We begin with a nanobody of 113 residues, set against a Toprim domain-containing protein from Candidatus Woesearchaeota.

The target sequence: MRKIQNIKMFYTQQELLELLNKIKEEDILIIVEGKKDKAALENFEIKNIKILNGKDIWNRCEEIAQNNEEVIILTDFDKKGKELYSKIAKNCEKLGIKVNKIYREQLQKHTKLSHIEGLKTYMENLE

The starting nanobody: QVQLQESGGGLVQAGGSLRLSCAASGNTSRIIYMGWYRQAPGKEREFVAAILGTTSTNYADSVKGRFTISRDNAKNTVYLQMNSLKPEDTAVYYCASNFGDYWGQGTQVTVSS

Every structure and outcome here comes from computation, and no affinity has been measured. Residues are numbered sequentially along each chain, not by an antibody scheme.

The nanobody sits across two target helices and a stretch of loop. Its CDR1 and CDR2 meet the helix carrying Glu15 and Glu18. CDR1 and CDR3 reach the helix spanning Ile102 to His110, while CDR3 and the framework touch the loop near the target's N-terminus. All mutations are in the binder.

## Ile32Val and Ser56Asn

For this binder, Ile32Val with Ser56Asn is predicted to hinder binding. Ile32, in CDR1, rests against the target's Lys22, Ile102 and Tyr103, while Ser56, in CDR2, only grazes the target. Valine is a carbon smaller and may underfill its site, but the variant cannot be placed reliably, so we cannot check.

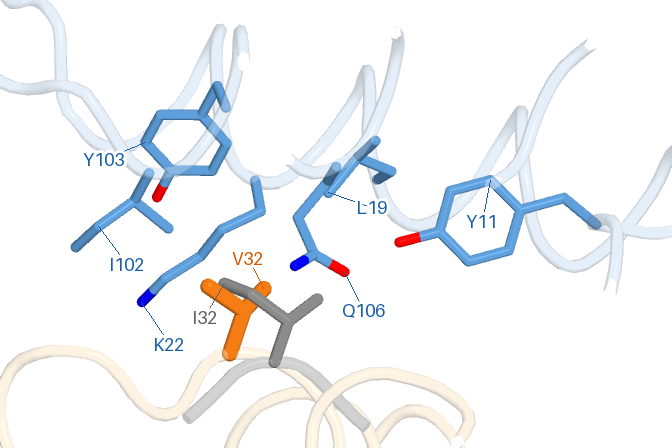
Ile32Val near the target's Lys22, Ile102 and Tyr103, with the old side chain gray, the new one orange and target residues blue. Here and below, any dashes link polar atoms that lie close in one sampled model; the text counts only contacts that most of the models share.

## Phe99Met and Asp101Ser

The Phe99Met, Asp101Ser form performs worse in the prediction than the starting design. In CDR3, Phe99 lies against the target's Met9, Tyr11 and His110, and Asp101 makes a hydrogen bond to Gln106 and a salt bridge to Lys109. The new pose is uncertain, and losing either the ring or the charge could be responsible.

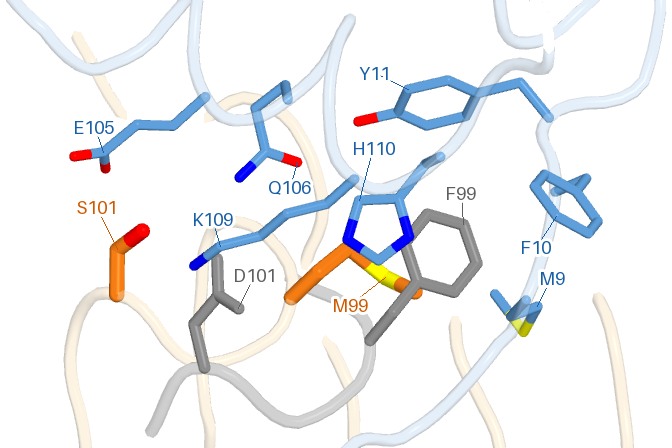
Phe99Met and Asp101Ser near the target's Met9, Tyr11, Gln106, Lys109 and His110.

## Gly53Asn and Asn98Lys

Modeling suggests that with Gly53Asn and Asn98Lys the binder loses affinity. Gly53, in CDR2, just brushes the target's Glu18. Asn98, in CDR3, leans on the target's Gln106 and has a backbone hydrogen bond with His110. A lysine here might be repelled by the target's Lys109, though no dependable pose emerges to show it.

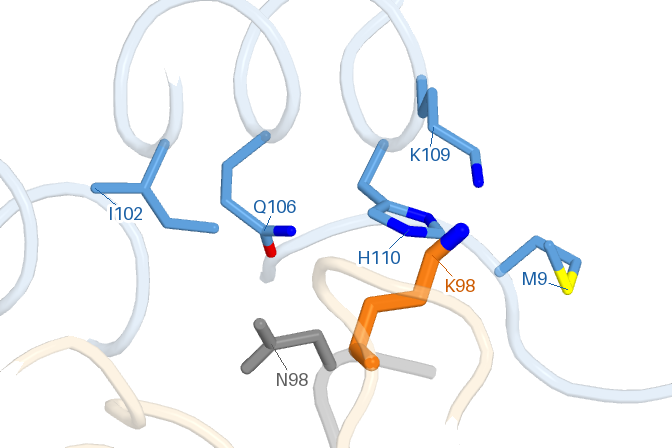
Asn98Lys, overlaid on the earlier pose, near the target's Gln106, Lys109 and His110.

## Tyr33Ser and Leu52Phe

With Tyr33Ser and Leu52Phe, the modeled complex seems more tightly bound. In CDR1, Tyr33 hydrogen-bonds to the target's Lys8 and Glu15, whereas serine keeps no steady contact. The framework's Trp103 also leaves the target's Ile4. In CDR2, however, phenylalanine keeps leucine's contacts with the target's Glu15 and Glu18 and adds Tyr11 and Leu19. Broader nonpolar packing may outweigh the losses, though neither mutation is tested alone. We carry both forward.

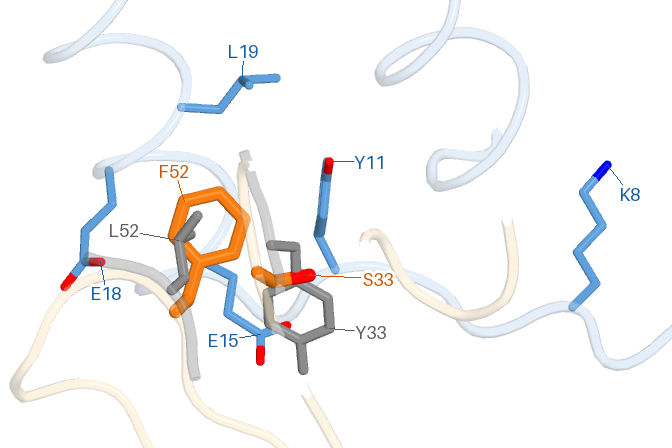
Leu52Phe and Tyr33Ser with the target's Lys8, Tyr11, Glu15, Glu18 and Leu19.

## Ser29Met

Against the best design so far, Ser29Met computes as negative for binding. This CDR1 serine scarcely reaches the target's Lys22 and Ile102, and the variant has no trustworthy pose. The contacts don't explain the loss.

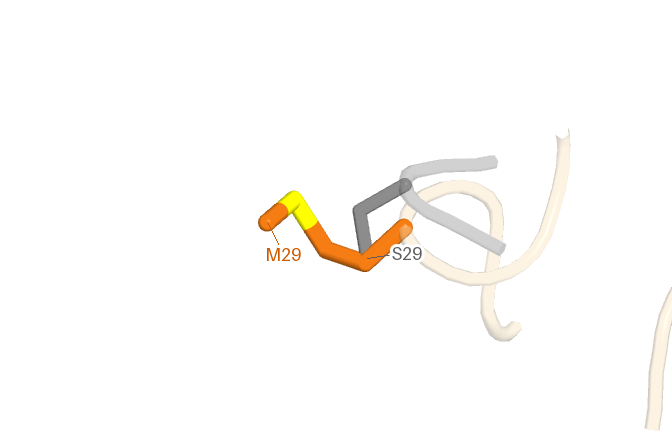
Ser29Met, with no target residue close enough to draw.

## Asp101Lys

With Asp101Lys, the binder's predicted hold loosens sharply. Aspartate pairs with the target's Lys109 and bonds to Gln106. The new pose is unresolved, but reversing the charge plausibly turns attraction into repulsion.

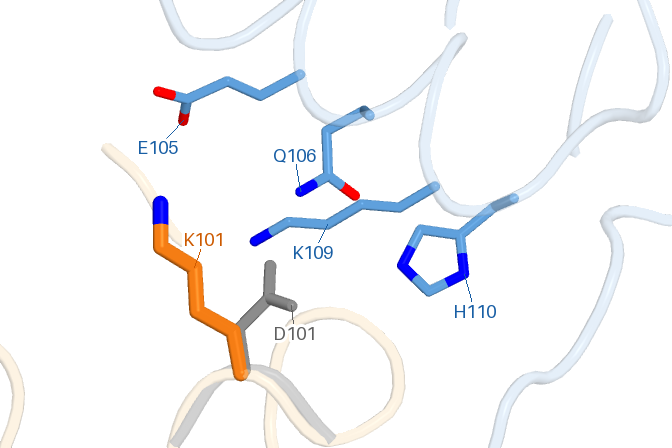
Asp101Lys, overlaid on the earlier pose, near the target's Gln106 and Lys109.

## Ile32Val and Ser56Asn on the new background

Ile32Val with Ser56Asn, now alongside Ser33 and Phe52, is again predicted to hinder binding. Here Ile32 nestles among the target's Leu19, Lys22, Ile102 and Gln106, and Ser56 remains peripheral. A smaller side chain may leave a gap, but the pose is uncertain and the mutations are still coupled.

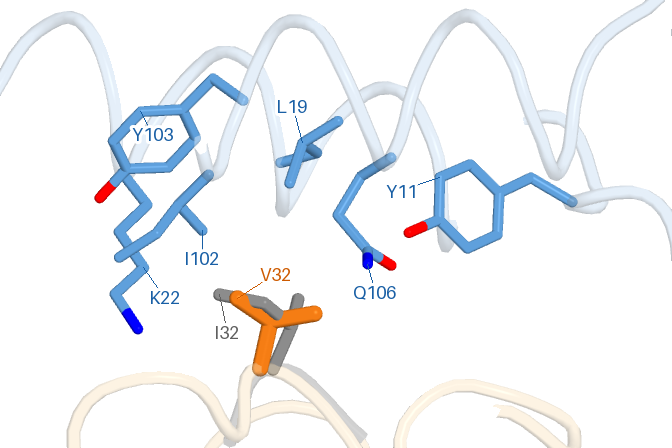
Ile32Val among the target's Leu19, Lys22, Ile102 and Gln106.

## Ser29Asn

The Ser29Asn form is computed to perform on a par with the best design so far. Serine hardly touches the target, and asparagine makes no lasting contact. This edge position seems to tolerate a small polar substitute. We keep serine.

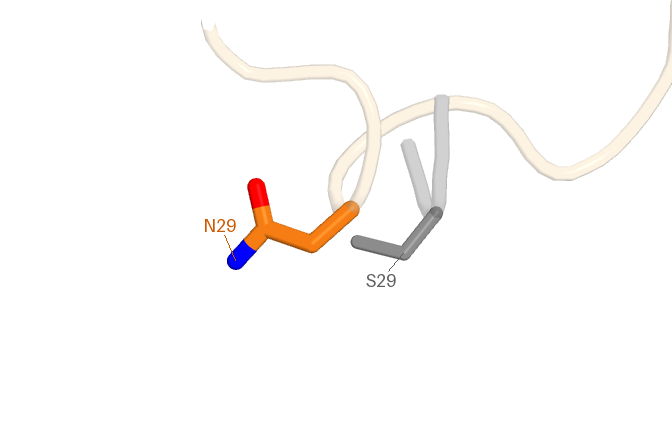
Ser29Asn, with no target residue within drawing range.

## Ile32Thr and Thr55Gly

Upon Ile32Thr and Thr55Gly, the modeled binder loses a great deal of affinity. Threonine would bring a hydroxyl to where Ile32 meets the target's Leu19 and Ile102. Thr55 only skims the target's Glu18, but glycine could make CDR2 floppier. Both explanations are guesses without a reliable pose.

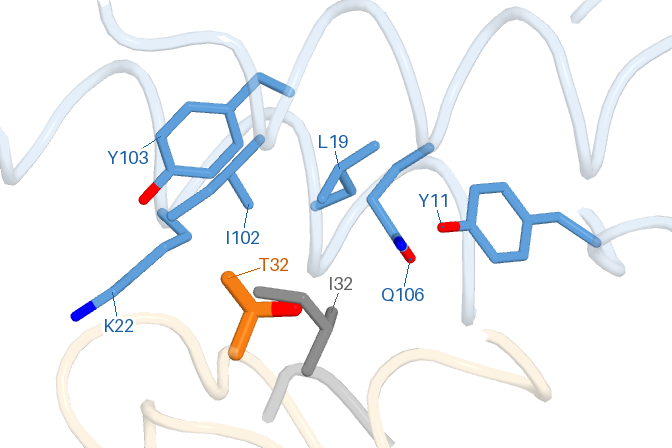
Ile32Thr near the target's Leu19, Lys22, Ile102 and Gln106.

## Ile32Leu and Phe52Ile

With Ile32Leu and Phe52Ile, the predicted complex seems more loosely bound. Leucine keeps the size of Ile32 but moves its branch. Isoleucine replaces the ring lying against the target's Tyr11, Glu15, Glu18 and Leu19. Both stay hydrophobic, so shape may matter at one site or both, though the variant's placement is unclear.

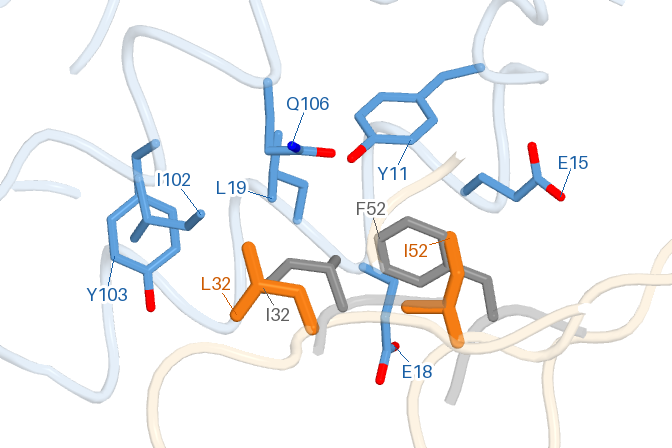
Ile32Leu and Phe52Ile near the target's Tyr11, Glu15, Glu18, Leu19 and Ile102.

## Ser56Ala and Asn58Arg

Ser56Ala with Asn58Arg computes as strongly positive for binding. Both original CDR2 residues sit at the fringe of the interface. Now the pose shifts, and Ala56 settles against the target's Gln14. Arg58 lies along the target's Met9, hydrogen-bonds to the backbone of Phe10 and forms a salt bridge with Glu15. Its long, positive side chain seems well suited to linking that loop and acidic helix, although this variant cannot divide the credit. We keep both mutations.

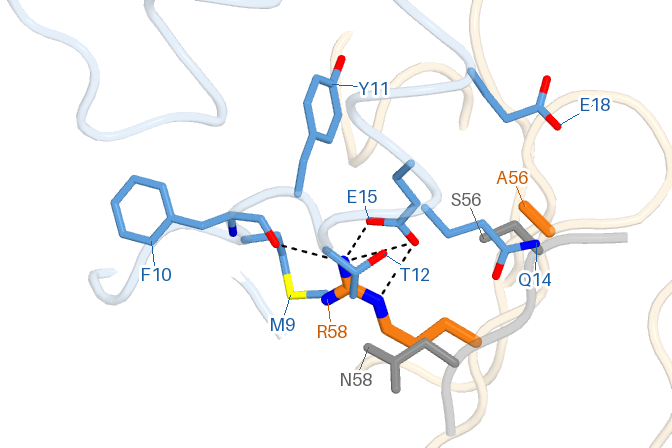
Asn58Arg and Ser56Ala with the target's Met9, Phe10, Gln14 and Glu15.

## Arg58Ser

With Arg58Ser, the predicted hold loosens greatly. Serine gives up the arginine's interactions and only brushes the target's Glu15. Farther away, the binder's Arg30 loses its packing against the target's Ile102, and Ile32 loses Gln106. Since Ala56 is still present, we can infer that the arginine itself matters, perhaps by steadying the whole pose.

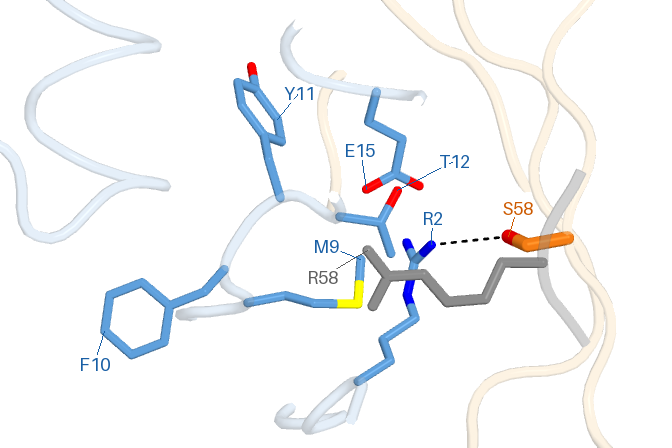
Arg58Ser near the target's Met9, Phe10 and Glu15.

## Arg58Gln and Asn98Gly

Arg58Gln with Asn98Gly is predicted to hinder binding severely. Glutamine is shorter than arginine and cannot form a salt bridge with the target's Glu15, while glycine removes the side chain resting on the target's Gln106. The result fits a need for arginine, but we have two mutations and no firm pose.

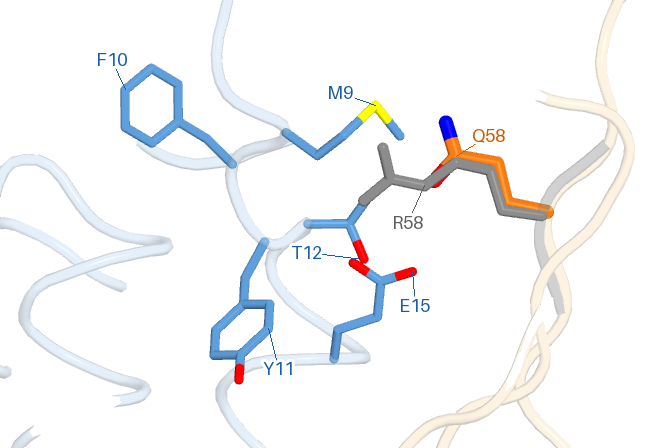
Arg58Gln, overlaid on the earlier pose, near the target's Met9, Phe10 and Glu15.

## Asp101Gln

The Asp101Gln form performs far worse in the model than the best design so far. Aspartate's hydrogen bond to the target's Gln106 and salt bridge to Lys109 give way to glancing contact with Glu105 and Gln106. A longer, neutral side chain apparently cannot stand in for the short acid.

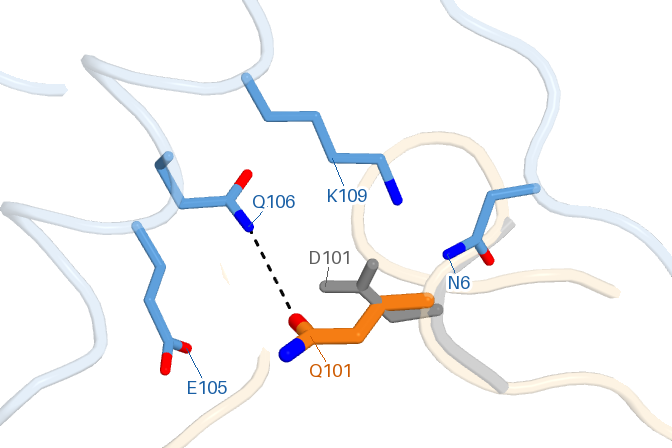
Asp101Gln near the target's Glu105, Gln106 and Lys109.

## Phe52Met

Modeling suggests that with Phe52Met the binder gains affinity. Methionine touches the same target residues as phenylalanine does in this pose: Tyr11, Glu15 and Glu18. The new contacts appear nearby, where the binder's Thr55 gains a backbone hydrogen bond with the target's Gln14, and Ala56 adds contact with Glu15. A flexible, unbranched side chain may let CDR2 sit closer. We carry it forward.

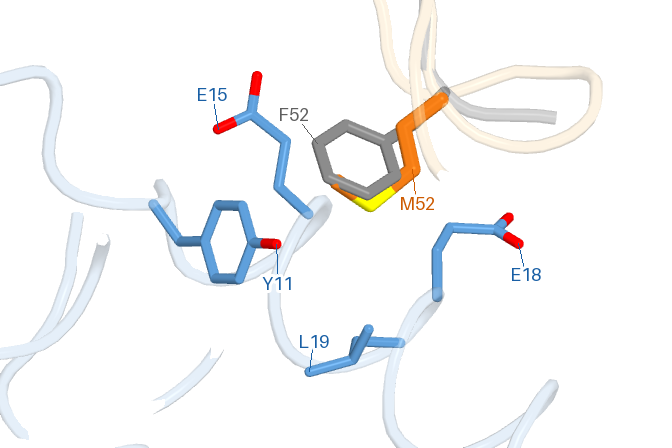
Phe52Met with the target's Tyr11, Glu15, Glu18 and Leu19.

## Asp101Asn

With Asp101Asn, the modeled complex seems more loosely bound. Asparagine has nearly aspartate's shape and hydrogen-bonds to the target's Lys109, but the salt bridge and the bond to Gln106 are gone. This suggests that the negative charge itself matters.

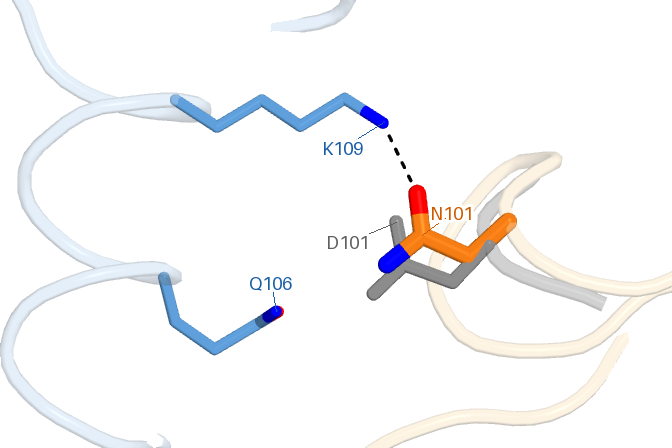
Asp101Asn with the target's Gln106 and Lys109.

## What the target favors

The best design overall is the Phe52Met variant, which differs from the start by Tyr33Ser, Leu52Met, Ser56Ala and Asn58Arg. It is predicted to bind far better than the starting nanobody, and its interface is modeled with confidence.

Its sequence: QVQLQESGGGLVQAGGSLRLSCAASGNTSRIISMGWYRQAPGKEREFVAAIMGTTATRYADSVKGRFTISRDNAKNTVYLQMNSLKPEDTAVYYCASNFGDYWGQGTQVTVSS

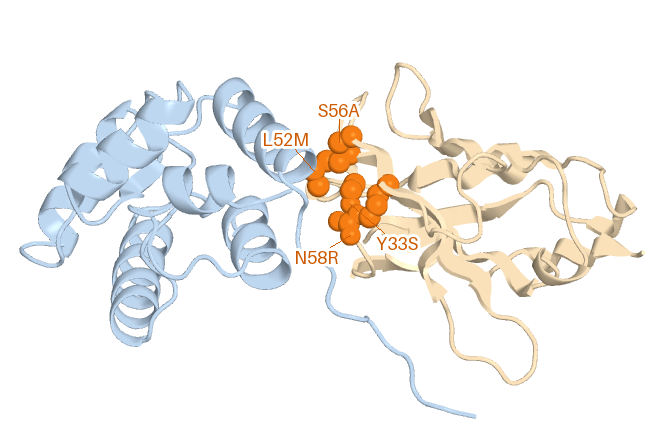
The final complex, with the target pale blue, the binder pale orange and side chains that differ from the start as orange spheres.

The predictions favor two charged anchors on the binder: arginine at 58, reaching the target's Glu15 and Phe10 backbone, and aspartate at 101, meeting its Lys109 and Gln106. They also favor methionine at binder position 52, against the target's Tyr11, Glu15 and Glu18.

Ile32 fills a largely nonpolar site around the target's Leu19, Ile102 and Tyr103. The binder's Phe99 covers the target's Met9, Tyr11 and His110, and its Asn98 rests on Gln106. All three look worth keeping, as do the small Ser33 and Ala56, though these positions change only in pairs of mutations. The binder's Arg30 keeps a salt bridge to the target's Glu105, but is never tested.

The predictions argue against a short, neutral residue at 58, a neutral or positive one at 101, and methionine at 29. More tentatively, they discourage shrinking or reshaping Ile32, or making it polar.